User: The surface this nanobody covers, on the HTH deoR-type domain-containing protein from Erysipelotrichaceae, combines a helix with neighbouring strands and loops. Here are the two chains, numbered sequentially from the first residue shown.

Target: MLTEERHQKLLNLVNTNQTVSTQELVDHLDTSESTLRRDLLELESKGLLWRIRGGAKARNIAGMNDNDSRVSARRTHNAPEKKKMAEFASQLIEPGDTVYIDGGTSTEFLIEQIQQKDAFYITNAIFHANKLAAKGFSVSLVGGQYKGVTETIIGEEACEFLGKYNFSIGFFGTNGVSQSGFTTPDISEGMLKRKAISRCQKSYVLADPSKFHLQQRVTFANPEDCTVITTKSADDLEGVIDMIALDKQQRKPA

Starting nanobody: QVQLQESGGGLVQAGGSLRLSCAASGTISFINRMGWYRQAPGKERELVASIKGLGQIKYADSVKGRFTISRDNAKNTVYLQMNSLKPEDTAVYYCAVREISDNIYEEDEYYWGQGTQVTVSS

This is the structural model for those sequences.
Amino acid sequence: MLTEERHQKLLNLVNTNQTVSTQELVDHLDTSESTLRRDLLELESKGLLWRIRGGAKARNIAGMNDNDSRVSARRTHNAPEKKKMAEFASQLIEPGDTVYIDGGTSTEFLIEQIQQKDAFYITNAIFHANKLAAKGFSVSLVGGQYKGVTETIIGEEACEFLGKYNFSIGFFGTNGVSQSGFTTPDISEGMLKRKAISRCQKSYVLADPSKFHLQQRVTFANPEDCTVITTKSADDLEGVIDMIALDKQQRKPA
Amino acid sequence: QVQLQESGGGLVQAGGSLRLSCAASGTISFINRMGWYRQAPGKERELVASIKGLGQIKYADSVKGRFTISRDNAKNTVYLQMNSLKPEDTAVYYCAVREISDNIYEEDEYYWGQGTQVTVSS
Repeated sequence: MLTEERHQKLLNLVNTNQTVSTQELVDHLDTSESTLRRDLLELESKGLLWRIRGGAKARNIAGMNDNDSRVSARRTHNAPEKKKMAEFASQLIEPGDTVYIDGGTSTEFLIEQIQQKDAFYITNAIFHANKLAAKGFSVSLVGGQYKGVTETIIGEEACEFLGKYNFSIGFFGTNGVSQSGFTTPDISEGMLKRKAISRCQKSYVLADPSKFHLQQRVTFANPEDCTVITTKSADDLEGVIDMIALDKQQRKPA
Repeated sequence: QVQLQESGGGLVQAGGSLRLSCAASGTISFINRMGWYRQAPGKERELVASIKGLGQIKYADSVKGRFTISRDNAKNTVYLQMNSLKPEDTAVYYCAVREISDNIYEEDEYYWGQGTQVTVSS
């Protein structure tokens, strides 16, 4: 495994779980403890995580002082893949669609790519609603409890709001894709994702390969409920989850 | 409560075609996914095809290219067009409707039809 690939997987584990032990990292990454200690030193020096006794902790500082490495590191690590997935996803929106757009960084790239003004957009994310409105699109913001850390609307009233809609198409982020389905660490976010997906005729999950074979605390959708838009698929997941792998659609040799 | 009425089964020669239909009635707030399963004697029930709304479709590998699922939402009816039938397609075909629970801790509700026999002779 290349050092860059190992660092990305390490960061994904830390950011997904908030806190991970060195032993959990050894077991998951199939590498030595000494290698991981060096990796953690390097990643901490770049401001991408905090080392703690026996493991690592996610940096919980939001992007408010984010002109520097934290925002750049998030966007740089996944930006080409997220842009490619977003460009494809934006082309799936047709005139007259009622579109649900989940919060998250992958769907932020989708918002940037959307050009269909004859569709009706609904989102639970403040950033997405603001951006869509600024682009001149018709947008409704889900009503409910405000979660300041993510700037999203969640909770029972938000689920009731979604129950009044029939979406022709929905776009979602995920924290994990496995043979058992789609997962996220937060139950309130999981409940909202599940409710929205149940109201969609078509559901797409934007997930780069760093999300594969991860299983978080809460399952919000079964394997057959959503189609994954990704750059490169995994053979074992293609057996149970419909996937659109965009690198297969490019005619370039490795 | 959902009630499912299947029709269109029967006996057909290998290479022939059949069209199954399944109409759903009763109290349904939102039908998320409808589909067809089959069970041959001595075997487990297996998915043949399913459709979510008018959109996402999944087929078993053994029927891809030969079977086509479609749905008429106005009639709450799902169809299975079966072409190029083979003796191994012989089974009881069951219509299924899946309602997805709003509660993460509750399992989804499945409603099954009584089944219709499809027999393909060589």

What does that surface offer a binder?

Reply: Three kinds of chemistry. The target's helix presents greasy Ile187 and Met191 beside basic Arg194, Lys195 and Arg199. Its loops carry acidic Glu224, Asp225 and Asp242. Its strands add greasy Val218, Phe220 and Ala221, plus polar Ser203 and Thr227. Nothing here is measured: the structures are modelled, and each verdict on binding comes from a predicted interface score. Whether any of these designs really binds is unknown.

User: The starting nanobody is the first working design. Trial 1 is Ile100→Met/Asp102→Glu, both in the third CDR loop. What happens?

Reply: Computed binding stays about level, so the working design is unchanged. Ile100 rests on the target's Ser198, while Met100 also reaches Arg194, Ile197 and Asp225, perhaps because its side chain is longer. Glu102 keeps Asp102's salt bridge with Lys195. Elsewhere, though, the binder's Asn32 and Lys52 lose hydrogen bonds, which may offset the gain.

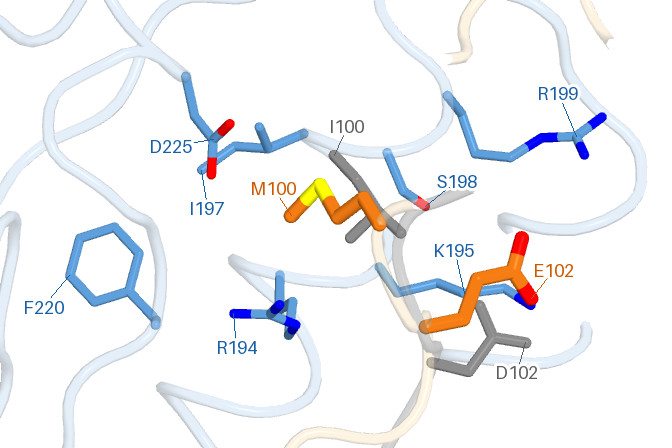
Ile100→Met/Asp102→Glu, old side chains gray and new ones orange, near target residues in blue including Arg194, Lys195 and Ser198. Only one of the repeated predictions is pictured each time, with dashes for its possible hydrogen bonds; the description keeps to bonds found in a majority of the models.

User: Trial 2 also changes that loop: Ile100→Tyr/Asp108→Gln.

Reply: The pair is predicted to diminish binding, and neither swap is kept. The model doesn't place this variant reliably, so only the old contacts can be read. Ile100 sits against Ser198, and Asp108 forms a salt bridge with the target's Arg194. Gln108 is uncharged and can't form that bridge, a likely part of the loss, though Tyr100 may contribute too.

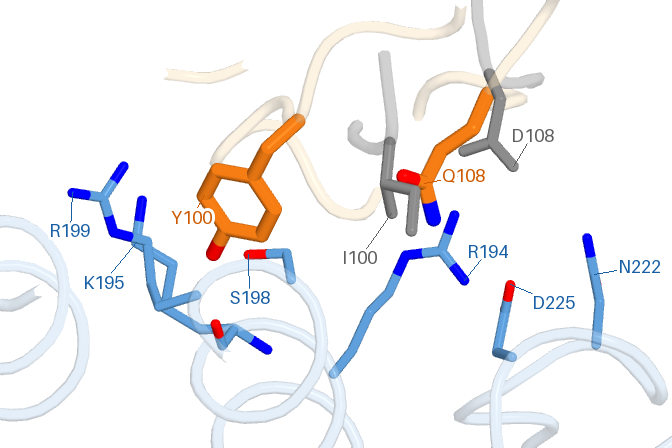
Ile100→Tyr/Asp108→Gln laid onto the earlier pose, near target residues including Arg194, Ser198 and Asn222.

User: Trial 3 is Ile57→Val in the second CDR loop with Asn103→Lys in the third.

Reply: The modelled interface deteriorates badly, and the working design stands. Both original residues sit at the margin: Ile57 grazes the target's Asp242 and Asn103 grazes Arg194. The variant's own pose is uncertain. Lys103 would bring a positive charge towards positive Arg194, which may hurt, but the contacts are too thin to account for so large a drop.

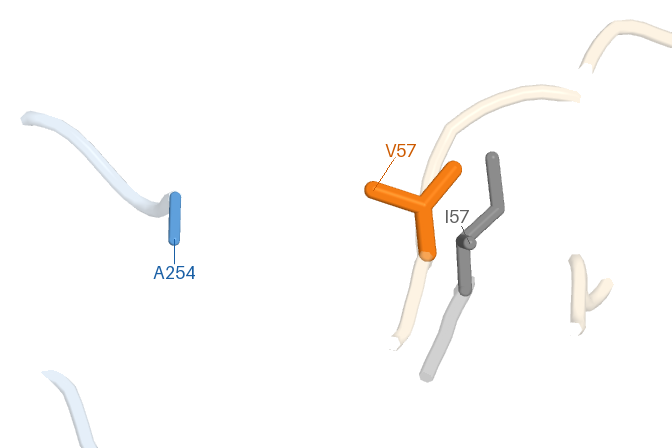
Ile57→Val, with the target's Ala254 drawn.

User: In trial 4, Arg33→Tyr in the first CDR loop joins Gly53→Leu in the second.

Reply: This pair is predicted to destabilize the complex severely, so both residues revert. Arg33's side chain hydrogen-bonds to the backbone of Glu224, and Gly53 uses its own backbone to hydrogen-bond to Gln201. No trustworthy pose emerges for the variant. Leu53 adds bulk where glycine has no side chain, so crowding is one plausible cause. The trial can't separate it from the loss of Arg33.

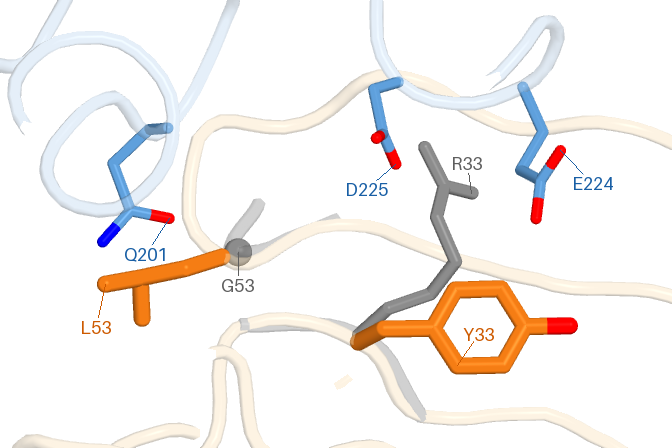
Arg33→Tyr/Gly53→Leu laid onto the earlier pose, near the target's Gln201, Glu224 and Asp225.

User: Trial 5 stays in the second CDR loop: Gly55→Trp/Gln56→Leu.

Reply: Computed binding goes down sharply, and the working design is retained. Gly55 only brushes Gln201 and Lys202, but Gln56 is busy: it lies against Lys202 and Ser203 and hydrogen-bonds to Ser203's backbone and to Thr227. The variant's position is unclear. Leucine's side chain can't hydrogen-bond, so losing those links probably matters, while the large Trp55 may add its own cost.

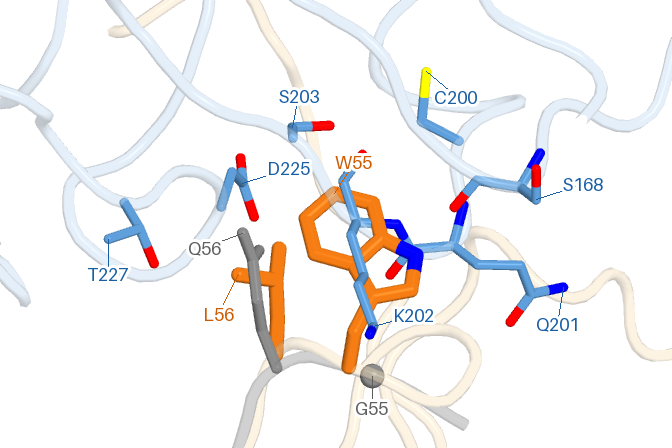
Gly55→Trp/Gln56→Leu laid onto the earlier pose, near target residues including Gln201, Lys202, Ser203 and Thr227.

User: Trial 6 spans all three loops: Asn32→Ser/Lys58→Ile/Asn103→Asp.

Reply: The combination is expected to reduce affinity greatly and is dropped. In the working design, Asn32 hydrogen-bonds to the backbone of Ser198, Lys58 makes a salt bridge with Asp242, and Asn103 lightly touches Arg194. Ile58 can't keep the salt bridge. Still, three swaps change together and the variant has no dependable pose, so the contacts don't show which one is costly.

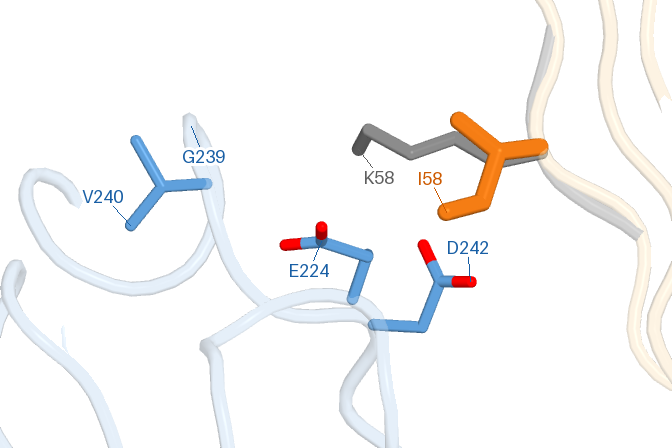
Lys58→Ile laid onto the earlier pose, near the target's Glu224, Gly239, Val240 and Asp242.

User: Trial 7 pairs Ile57→Val with Ile104→Tyr in the third CDR loop.

Reply: Here too the modelled interface deteriorates by a wide margin, and neither swap stays. Ile57 has little contact to lose. Ile104 has much more, nestling against the target's Gly190, Met191, Arg194 and Val218. Tyrosine is larger and may not fit the same space, but the variant's pose is too uncertain to confirm that, and Val57 changes alongside it.

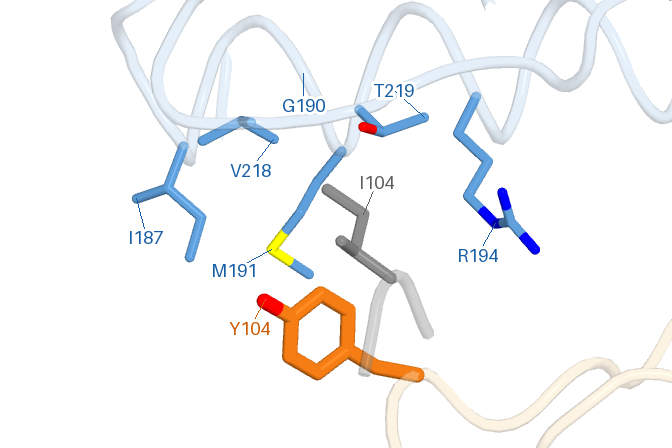
Ile104→Tyr laid onto the earlier pose, near target residues including Gly190, Met191, Arg194 and Val218.

User: Trial 8 is a single swap, Gly55→Ser.

Reply: Alone, it is predicted to weaken binding, so Gly55 remains. Because nothing else changes, the drop belongs to this swap. The contacts don't explain it: Gly55 merely skims Gln201 and Lys202, and the model gives no firm placement for Ser55.

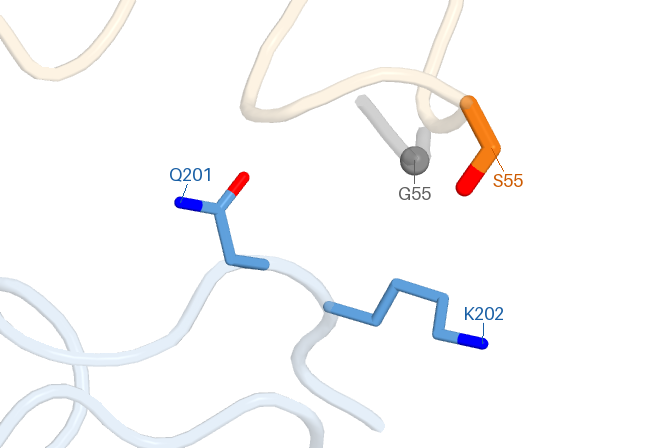
Gly55→Ser, near the target's Gln201 and Lys202.

User: Trial 9 puts asparagine at two positions: Ile31→Asn in the first CDR loop and Gln56→Asn in the second.

Reply: The pair is predicted to boost binding, and both swaps enter the working design. Ile31 has no steady contact, whereas Asn31 rests on the target's Ser198. Asn56 retains Gln56's hydrogen bonds to Ser203's backbone and to Thr227, and also meets Asp225. Asparagine has the same amide group as glutamine on a shorter side chain, which probably lets it keep those bonds. Leu54 gains contact with Gln201, while Asn32 and Lys52 lose hydrogen bonds. The two swaps share the credit.

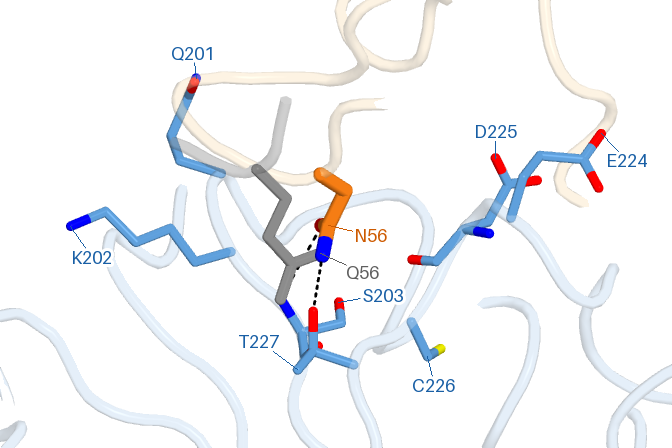
Gln56→Asn, near target residues including Ser203, Asp225 and Thr227.

User: On that new working design, trial 10 makes Arg33→Lys/Asp102→Thr/Ile104→Gln.

Reply: Computed binding falls steeply, and all three swaps are rejected. Arg33 now hydrogen-bonds to Glu224's backbone and forms a salt bridge with Asp225. Asp102 pairs with Lys195, and Ile104 lies against Met191 and Arg194. Thr102 has no negative charge to offer Lys195, a probable contributor. With no reliable pose for the variant, the shares of Lys33 and Gln104 stay unknown.

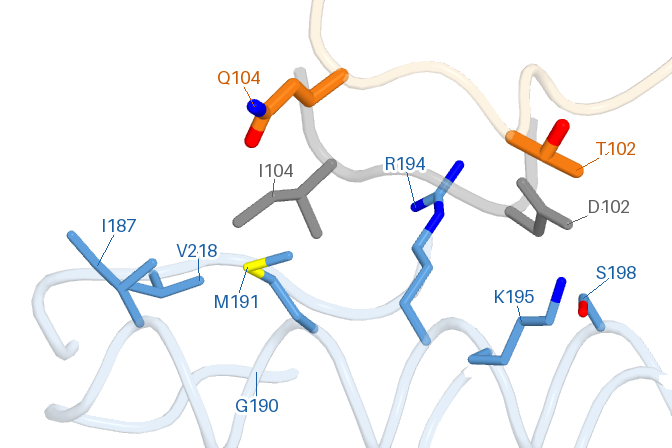
Asp102→Thr/Ile104→Gln laid onto the earlier pose, near target residues including Met191, Arg194 and Lys195.

User: Trial 11 changes one residue in each loop: Phe30→Val/Leu54→Phe/Ile104→Met.

Reply: This trio is predicted to destabilize the complex strongly, and the working design holds. Phe30 covers the target's Asn166 and Arg199, Leu54 sits on Gln201, and Ile104 touches Met191 and Arg194. All three replacements are greasy, so lost greasiness is not an obvious cause. The model can't locate the variant well, and the old contacts don't single out a culprit.

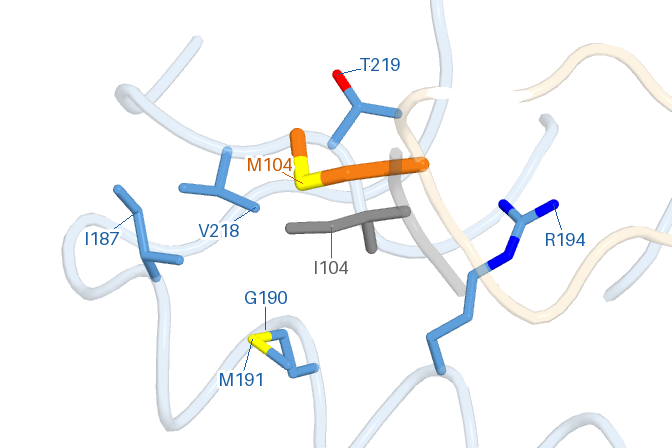
Ile104→Met laid onto the earlier pose, near target residues including Ile187, Met191 and Arg194.

User: Trial 12 is Phe30→Trp/Asn56→Leu/Asp108→Tyr.

Reply: The swaps are expected to reduce affinity heavily, so none is adopted. Phe30 lies on Asn166 and Arg199, Asn56 hydrogen-bonds to Ser203's backbone and Thr227, and Asp108 holds a salt bridge with Arg194. Leu56 and Tyr108 give up polar or charged partners, which likely hurts. Trp30's part can't be isolated, and the variant's pose is doubtful.

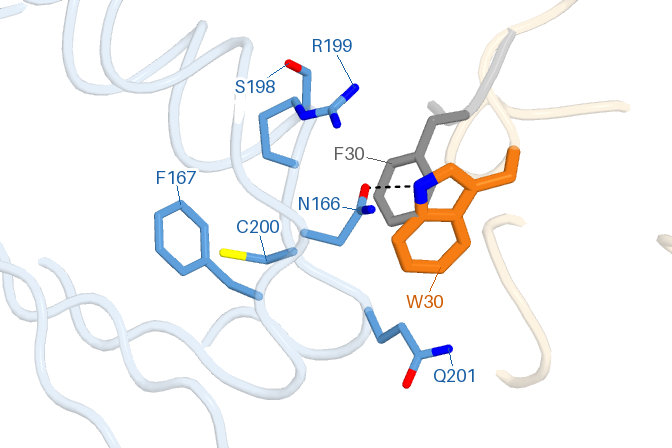
Phe30→Trp, near target residues including Asn166, Arg199 and Gln201.

User: Trial 13 brings Ile100→Met/Asp102→Glu back, now with Lys58→Tyr in the second CDR loop.

Reply: The modelled interface improves, and all three swaps are carried forward. Lys58 has been just skimming the target's Gly239 and Val240, while Tyr58 lies on Glu224 and Val240 and hydrogen-bonds to Gly239's backbone. Met100 spreads over Arg194, Ile197, Ser198 and Asp225. Glu102 forms salt bridges with both Lys195 and Arg199, perhaps helped by its extra length. The Met100/Glu102 pair was roughly neutral in trial 1, so Tyr58 may matter, but the background has changed and no trial isolates it.

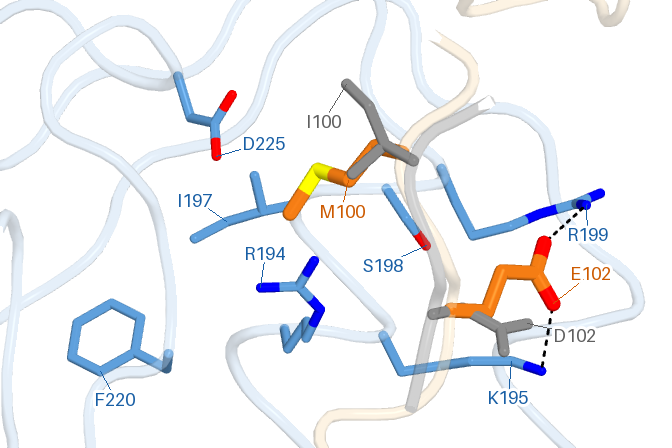
Ile100→Met/Asp102→Glu, near target residues including Arg194, Lys195, Ser198 and Arg199.

User: Trial 14 revisits two positions in the second CDR loop: Gly55→Ser/Tyr58→Leu.

Reply: Together they are predicted to stabilize the complex further, and both are kept. The binder's pose shifts. Tyr58 loses its hydrogen bond to Gly239's backbone, but Leu58 covers Glu224, Val240, Ile241 and Asp242; a greasy side chain plausibly suits Val240 and Ile241. Ser55 now touches the target's Ala254. Ser55 alone scored worse in trial 8, so its effect may depend on its surroundings, and the gain belongs to the pair.

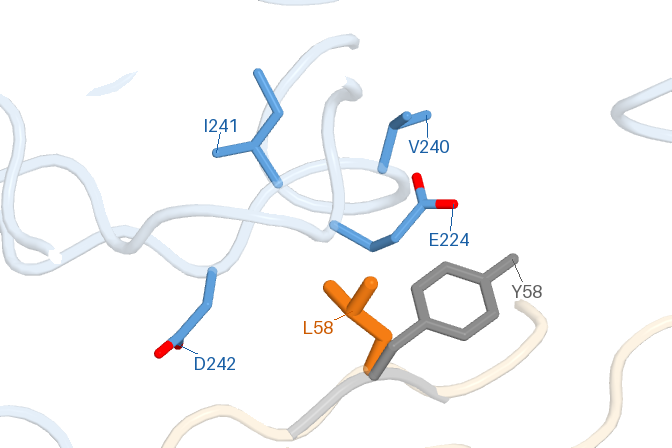
Tyr58→Leu, with the old binder laid onto the new pose, near the target's Glu224, Val240, Ile241 and Asp242.

User: Trial 15 is a single swap in the third CDR loop, Arg98→Lys.

Reply: It is predicted to enhance affinity, and Lys98 joins the working design. This time the credit is clear, because nothing else changes. Arg98 lies against Glu224 and forms a salt bridge with it. Lys98 does the same and adds a salt bridge with Asp225. Its positive charge suits that acidic pair, which may outweigh a hydrogen bond lost between the binder's Ser101 and the target's Arg194.

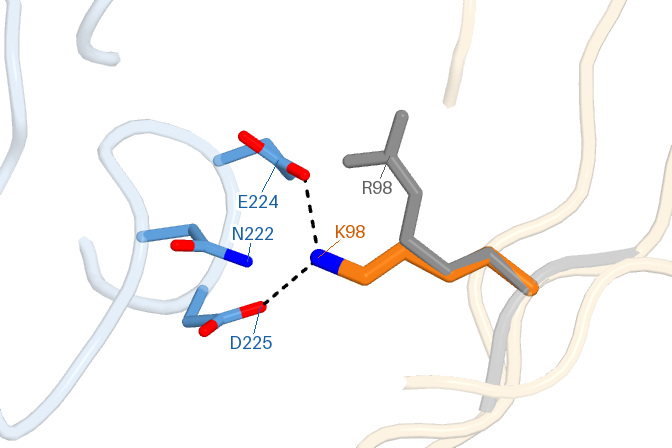
Arg98→Lys, with the old binder laid onto the new pose, near the target's Asn222, Glu224 and Asp225.

User: Trial 16 tries Lys52→Arg in the second CDR loop with Tyr110→Leu in the third.

Reply: Computed binding goes down, and the working design keeps Lys52 and Tyr110. Yet Arg52 gains hydrogen bonds, reaching Ser203 and the backbones of Ile197, Cys200 and Asp225, where Lys52 reaches only Asp225's. Leu110 loses a faint touch on Glu224, Lys98 no longer rests on Glu224, and Met100 leaves Ala221. These small losses don't clearly explain the result: more hydrogen bonds need not mean a better prediction.

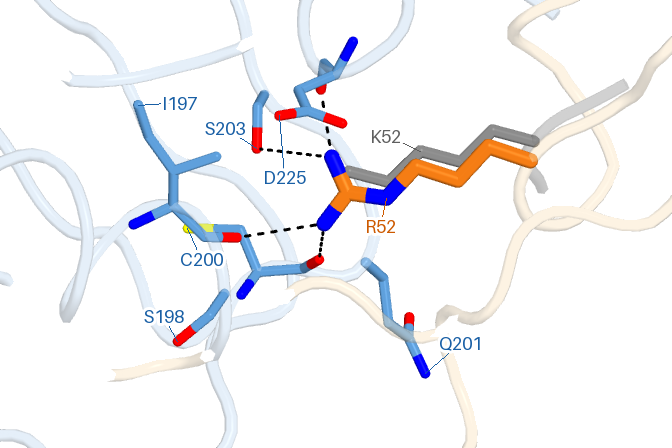
Lys52→Arg, near target residues including Ile197, Cys200, Ser203 and Asp225.

User: Trial 17 is Leu58→Lys/Lys98→Arg.

Reply: The modelled interface worsens dramatically, so Leu58 and Lys98 remain. Lys58 makes a salt bridge with Asp242 but gives up Leu58's contacts with Glu224, Val240 and Ile241. Arg98 keeps its salt bridges with Glu224 and Asp225, yet sits near the target's Arg194, where like charges may repel. Arg33 also loses its contacts with Glu224. The two swaps can't be weighed separately.

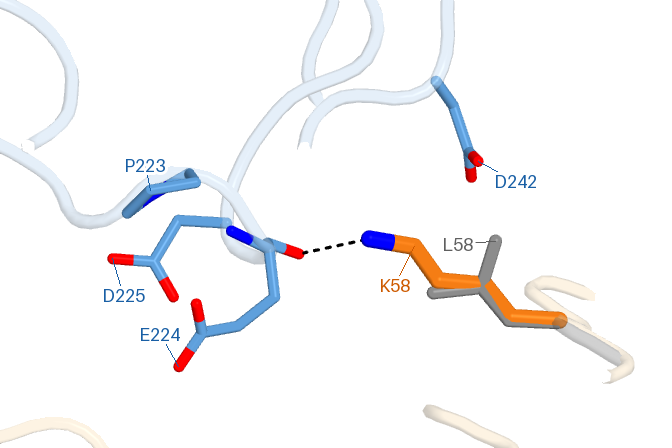
Leu58→Lys/Lys98→Arg is the trial, with Leu58→Lys shown and the old binder laid onto the new pose, near the target's Glu224, Asp225 and Asp242.

User: Which design comes out best overall?

Reply: The one standing after trial 15, with Asn31, Ser55, Asn56, Leu58, Lys98, Met100 and Glu102. Its predicted binding is far better than the starting nanobody's, and its modelled interface is a confident one.

Best design: QVQLQESGGGLVQAGGSLRLSCAASGTISFNNRMGWYRQAPGKERELVASIKGLSNILYADSVKGRFTISRDNAKNTVYLQMNSLKPEDTAVYYCAVKEMSENIYEEDEYYWGQGTQVTVSS

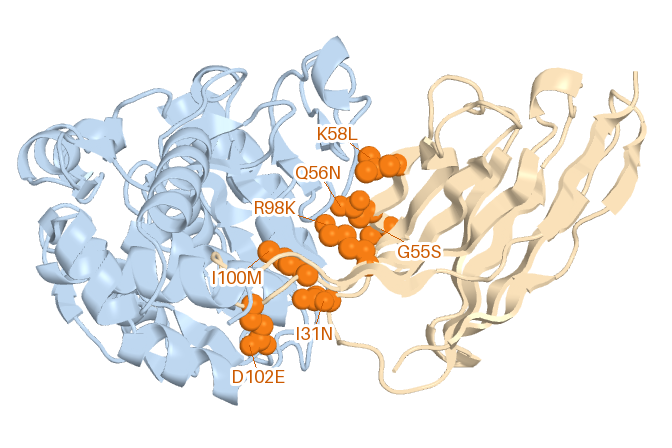
The whole modelled complex, target pale blue and nanobody pale orange, with the side chains that differ from the start as orange spheres.

User: So what does this target want from a binder?

Reply: The predictions favor matching charge on both sides of the site. Facing the target's acidic Glu224 and Asp225, position 98 wants a positive side chain, and lysine beats arginine in the one clean comparison. Facing basic Arg194, Lys195 and Arg199, positions 102 and 108 look best acidic: glutamate serves well at 102, and both trials that remove Asp108's charge score worse, though always alongside other swaps.

Position 58 appears to want broad contact with Val240 and its neighbours. Tyrosine and then leucine arrive with gains, and the return to lysine comes with a large loss. Isoleucine fails in an earlier, mixed trial, so greasiness alone is no guarantee. Methionine at 100 covers more of the helix than isoleucine, but its benefit is never isolated.

Position 56 favors a compact amide: asparagine arrives with a gain, and leucine fails in both its trials, each time in company. Phe30, Arg33 and Ile104 are best left alone, since every trial that changes them drops sharply, though none tests them singly.

Avoid uncharged side chains opposite the basic helix, and be wary of bulk at the glycines in the second CDR loop. Retest small swaps as the design changes, too: serine at 55 scores worse alone, then belongs to a winning pair.